A binder at this site has to solve two chemical problems at once. The target, an RNA polymerase sigma-70 region 4 domain-containing protein from Actinomycetes, presents a helix that mixes acidic and nonpolar side chains, and beside it a strand with backbone groups available for hydrogen bonding. Our binder is a nanobody, and each chain is numbered sequentially rather than by an antibody scheme. All structures and binding effects here come from computation, not measurement.

Target sequence: MKEYTVTATRVHGLWELDVPGVGVTQSTTAGGAEEMVRDYLDCLGVAEADTAPIAIVWHIAPEIDARIIEAREDAAKAAELQAQASRINRETVVLLKERGMTGRDIAAVLGISEQRVSQLSKAA

Starting nanobody: EVQLVESGGGLVQAGGSLRLSCAASGSTFSIRNMGWYRQAPGKQRVVVASISSGGYTHYSNSVKGRFTISRDNAKNTVYLQMNSLKPEDTAVYYCWLLSSSRTKYWGQGTQVTVSS

Co-folded model of the target and the binder:
Amino acid sequence: MKEYTVTATRVHGLWELDVPGVGVTQSTTAGGAEEMVRDYLDCLGVAEADTAPIAIVWHIAPEIDARIIEAREDAAKAAELQAQASRINRETVVLLKERGMTGRDIAAVLGISEQRVSQLSKAA
Amino acid sequence: EVQLVESGGGLVQAGGSLRLSCAASGSTFSIRNMGWYRQAPGKQRVVVASISSGGYTHYSNSVKGRFTISRDNAKNTVYLQMNSLKPEDTAVYYCWLLSSSRTKYWGQGTQVTVSS
């Protein structure tokens, strides 16, 4: 399945959407850009117009673009660390249950809710 | 709201030429993406050519080198120059327009018949 990485630039009050290898279209709003690309591909007879992965890369100004990228990267790192903490907690629940500890005591030791301990036990 | 009117179709001998026109009216905004589809009897509509406001063109493989799409923005009109016509080009040709607000418009179609 072909993936489209579309470059979006603000030009004269419209969003100019450059679809590499295909052509250029325009959208009146940023929020409508993805659907505009799909409508454009449909007009061109591209069979996967409604299902193809579309990624919009926004070009506003270098300093603004850099801030957006930084926030996105930080959010991704935070999600990775959250997943790691959950994995460690799940493993620890197993170890504490093997030592005969109750779910109430496990929750207190790990600093999480009893409901969360139960959820982590079910994934084991 | 936009209305599209095609013209220039007709009967032509194989190897001949025709020029289709599509005039757009009823819009207060500049026309953005326009193009042509064609539909032969009993077949689905297929892409022929497209042109963007900036002049980017696209052609189906079956017409590359034979057909040329162009536009006159002052007249809100798109043209399809069809050279070296073949019987396989026989179809109803429909103009389309995709506005910047994602509305797609179609014309009523113009018949092109290419005799052998």

In the starting model, the nanobody's CDR3 lies against the target helix, which includes E35, M36, D39, Y40, D42, C43 and L44. From CDR1, N33 hydrogen bonds to V24 and T25 on the target strand. Each candidate is one edit to the template, meaning the best design so far. Edited positions always belong to the nanobody.

The L98M variant shows reduced predicted binding. In CDR3, L98 nestles among the target's M36, D39, Y40 and C43. Methionine is also nonpolar, but its longer, more flexible chain may fill that space less snugly. The variant has no reliable modelled pose, so this is an inference from the original contacts.

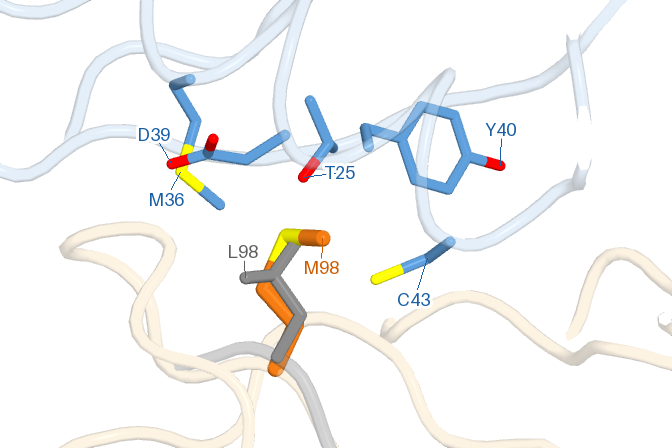
L98M overlaid on the template pose near target M36, D39, Y40 and C43, with the old side chain gray, the new one orange and target residues blue. These views use one predicted model apiece and draw its polar contacts as dashes; the discussion ignores those that don't recur across predictions.

The L98Y change is predicted to hurt binding badly. Tyrosine brings a large, rigid ring and a hydroxyl to the same spot on the helix. Its placement is uncertain, but crowding is a plausible cause.

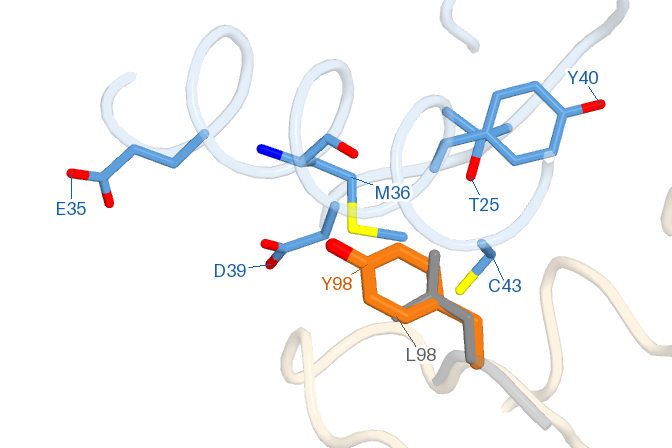
L98Y overlaid on the template pose, with target M36, D39, Y40 and C43.

Against the target, the S52E variant is predicted to perform on par with the template. S52, in CDR2, only grazes the target's V24. Glutamate reaches farther, touching G23 and V24 and hydrogen bonding to Y40 and the V24 backbone. Meanwhile, the nanobody's R102 loses its salt bridge to target E35, which may cancel the gain. The template keeps serine.

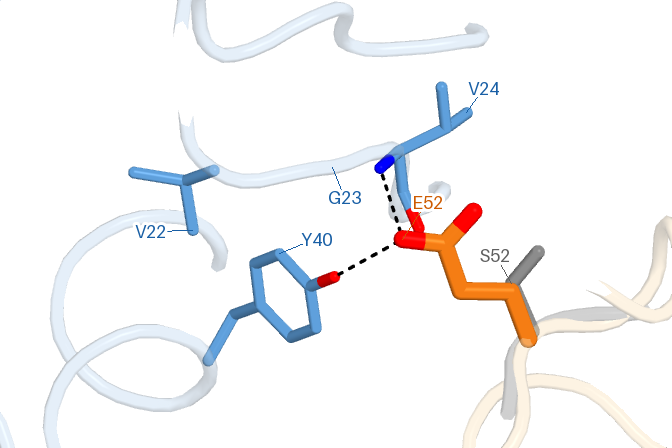
S52E with target G23, V24 and Y40.

The K104F variant shows sharply reduced binding in the prediction. K104, in CDR3, forms a salt bridge with the target's D42 and rests against C43. The variant cannot be placed with confidence, but phenylalanine has no charge to offer D42, which suggests that the pairing matters.

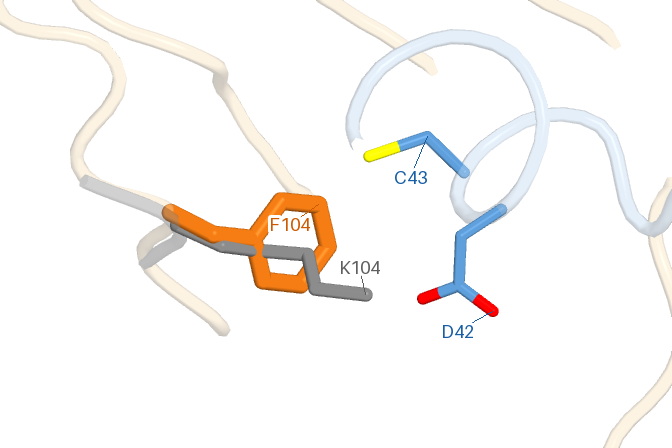
K104F overlaid on the template pose, with target D42 and C43.

The L98I change is expected to hurt binding. Isoleucine matches leucine in size but branches closer to the backbone. No dependable pose emerges, though the result hints that the patch around target M36 and Y40 is sensitive to shape as well as greasiness.

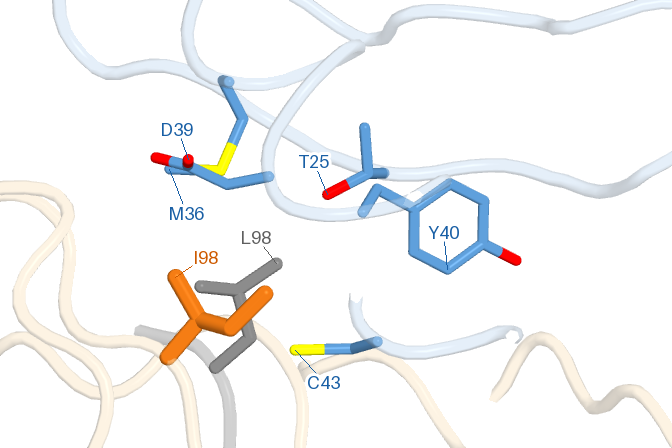
L98I with target M36, D39, Y40 and C43.

The W96E variant is computed to perform far worse than the template. W96, at the base of CDR3, covers the target's C43. Glutamate gives up that broad nonpolar surface and brings negative charge toward an already acidic helix. Either could be responsible, and the pose is too uncertain to separate them.

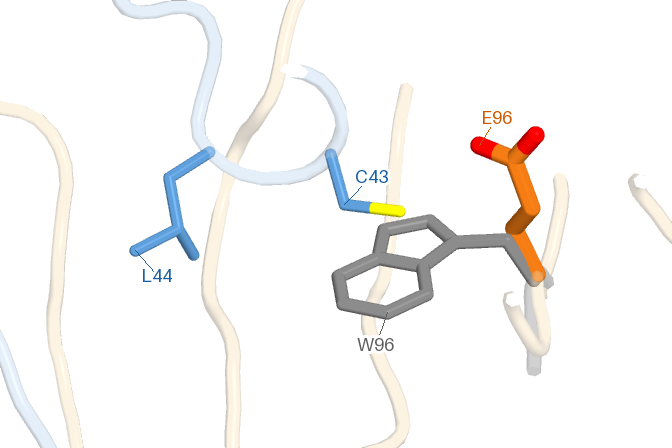
W96E overlaid on the template pose, with target C43 and L44.

The R102P variant shows weaker predicted binding. R102, in CDR3, lies along the target's E35 and M36 and forms salt bridges with E35 and D39. Proline lacks both the reach and the charge, and it also constrains the backbone. Its own contacts are unresolved.

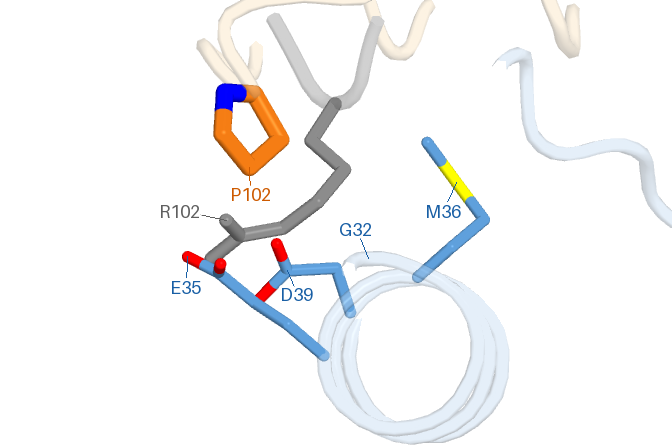
R102P with target E35, M36 and D39.

The R102N change hurts predicted binding. Asparagine is polar and free of proline's backbone constraint, yet it is short and neutral. Although it also lacks a trustworthy pose, the shared result points to the loss of arginine's pairing with the acidic helix.

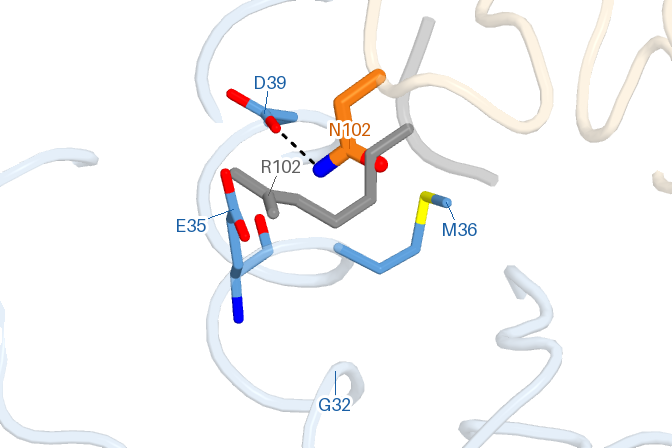
R102N with target E35, M36 and D39.

The S50R variant is predicted to perform worse than the template. S50, in CDR2, makes only glancing contact with the target's L44. Arginine may be too bulky or too polar beside that leucine, though no firm pose confirms it. An acidic target need not welcome positive charge everywhere.

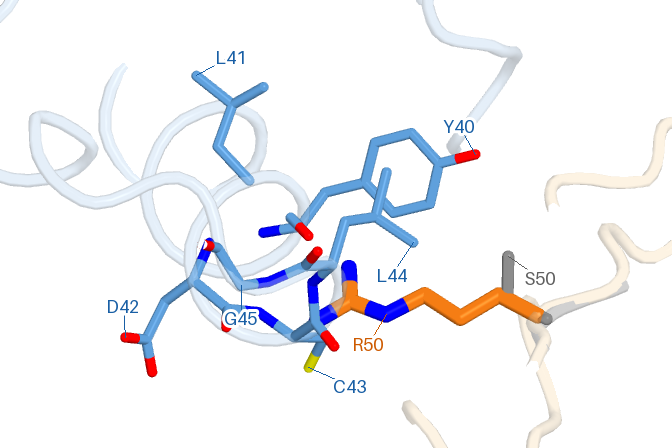
S50R overlaid on the template pose, with target Y40, C43 and L44.

The Y56S variant shows essentially unchanged predicted binding. The ring of Y56, in CDR2, leans on the target's V24, while serine makes no lasting contact. That ring contact therefore seems to contribute little. With nothing gained, the template keeps tyrosine.

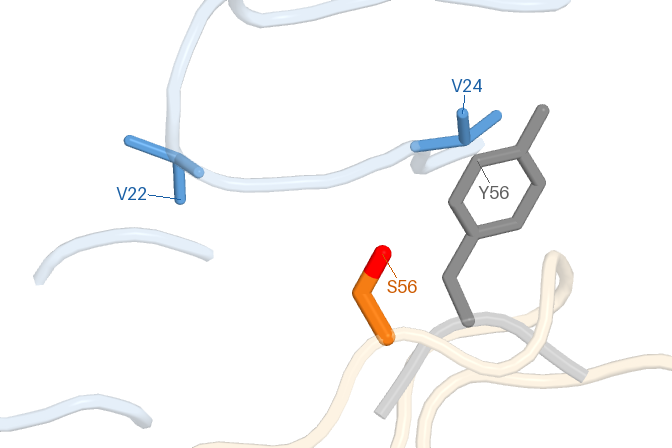
Y56S with target V22 and V24.

The S52V change is modelled as hurting binding. Valine might seem a natural neighbor for the target's V24, which serine only brushes, but the variant settles into no clear pose. Since glutamate is tolerated here, the position may prefer a polar group or dislike branching next to the backbone.

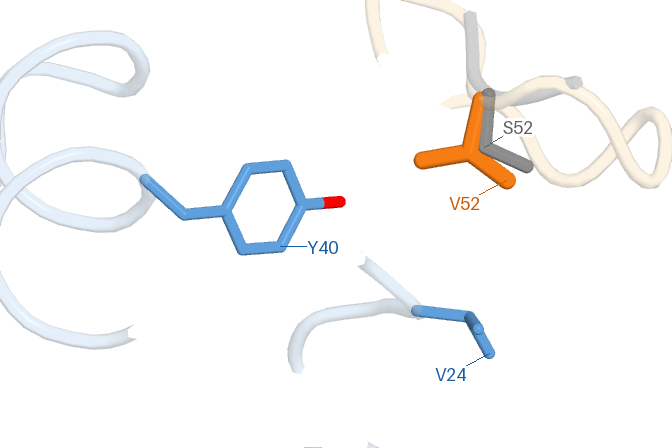
S52V overlaid on the template pose, with target V24 and Y40.

Against the target, the R102W variant is expected to perform far worse than the template. Like proline and asparagine, tryptophan cannot form salt bridges with target E35 and D39. Its bulk may explain the larger penalty, although its position is uncertain.

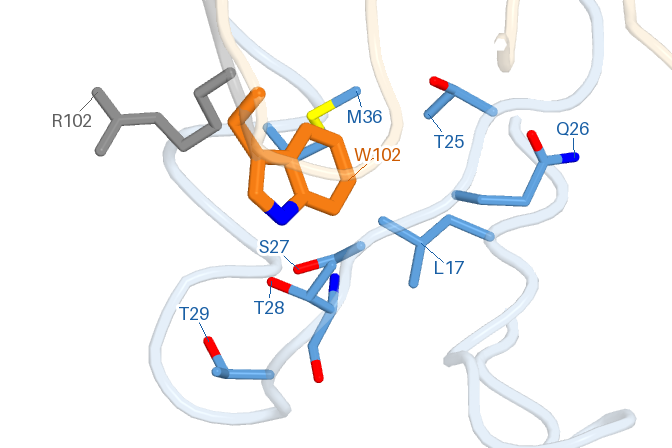
R102W overlaid on the template pose, with target T25, Q26, T28 and M36.

The L98V variant shows greatly reduced predicted binding. Valine is shorter than leucine and probably leaves a gap against target M36 and Y40, though again the pose is unreliable. Smaller, larger and differently shaped side chains all fall short here, which suggests a close fit for leucine.

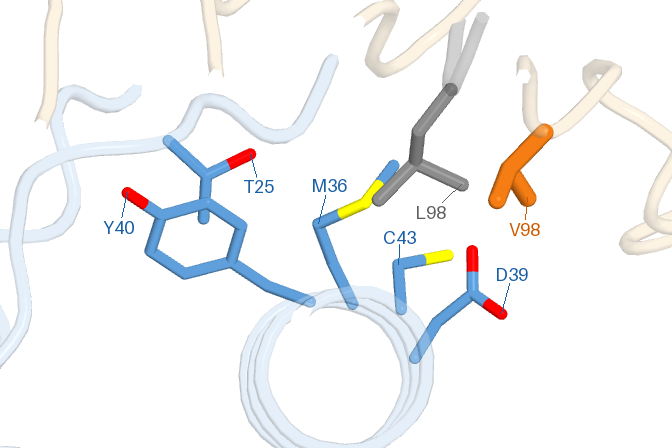
L98V with target M36, D39, Y40 and C43.

The S100L change is predicted to help binding. S100, in CDR3, meets the target through a backbone-to-backbone hydrogen bond with T28. With leucine that bond is no longer seen, but the side chain settles against the target's L14, Q26, S27 and T28, and the nanobody's R102 gains close contact with D39. Covering more surface with a nonpolar group probably outweighs the lost bond. S100L is carried into the template.

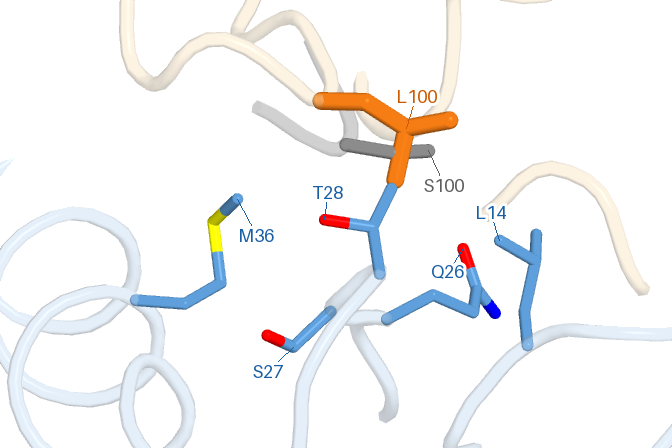
S100L with target L14, Q26, S27 and T28.

The R32N variant is predicted to perform far better than this new template. R32, in CDR1, simply rests against the target's Q26. Asparagine keeps that contact and adds hydrogen bonds to T25 and the Q26 backbone, while the nanobody's K104 gains contact with D39. A short amide can both donate and accept hydrogen bonds, and it appears well placed to do so along this strand. R32N joins S100L in the template.

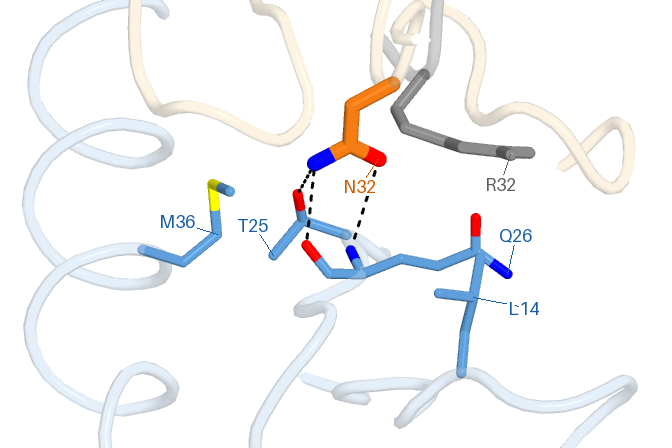
R32N with target T25 and Q26.

The L100H variant shows much weaker predicted binding. In the current template, L100 touches target Q26 and T28, whereas histidine keeps only T28. The nanobody's I31 picks up contact with target L14, but N32 loses its hydrogen bonds and its contact with Q26. The rigid, polar ring seems to unsettle the neighboring CDR1, so the cost extends beyond the edited position.

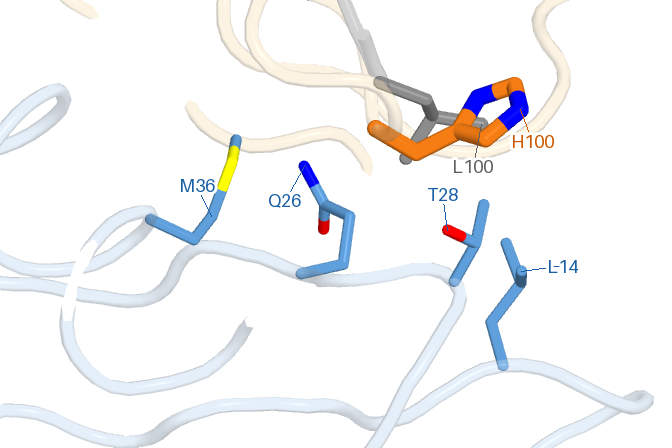
L100H with target L14, Q26 and T28.

The N32Y change is computed to hurt binding severely. Asparagine's hydrogen bonds to target T25 and the Q26 backbone disappear, and tyrosine makes no persistent contact in their place. Like the original arginine, it is probably too long to put its polar group where the strand can use it.

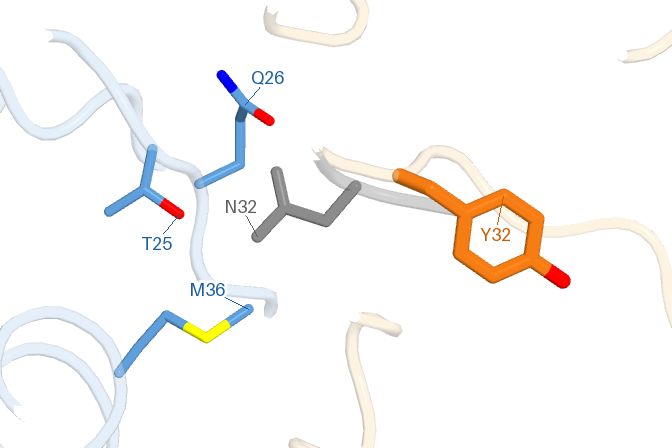
N32Y with target T25 and Q26.

The best design overall is R32N/S100L. It is predicted to bind far better than the starting nanobody, and its modelled interface is moderately confident.

Final nanobody: EVQLVESGGGLVQAGGSLRLSCAASGSTFSINNMGWYRQAPGKQRVVVASISSGGYTHYSNSVKGRFTISRDNAKNTVYLQMNSLKPEDTAVYYCWLLSLSRTKYWGQGTQVTVSS

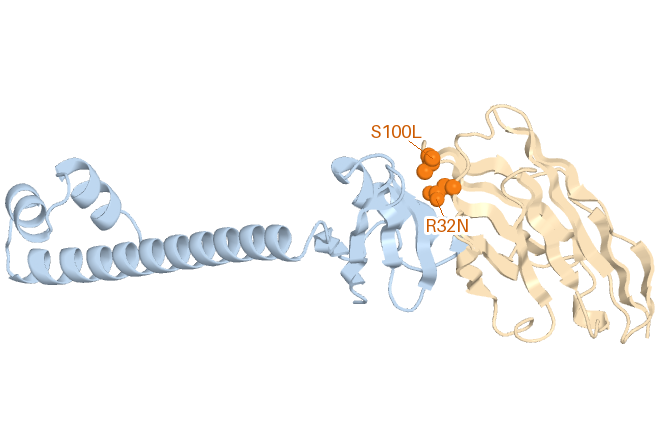
The whole final complex, with the target pale blue, the nanobody pale orange and the side chains changed by R32N/S100L as orange spheres.

Along the target strand, the predictions favor short hydrogen-bonding side chains from the nanobody. N32 engages T25 and Q26 next to N33, which bonds to V24 and T25 but was never varied. Beside them, leucine at position 100 suits the surface around target Q26 and T28 better than serine or histidine does.

Along the target helix, the predictions favor a fitted nonpolar center with positive charges on its flanks. The nanobody's L98 fits among M36, D39, Y40 and C43, and W96 covers C43 and L44. R102 pairs with target E35 and D39, and K104 with D42.

CDR2 seems to contribute less, since serine at 56 and glutamate at 52 are each about neutral, though arginine at 50 and valine at 52 are disfavored. Above all, the predictions argue against reshaping L98, putting an acid at 96, removing the charge at 102 or 104, and placing aromatic rings at 32, 98, 100, 102 or 104.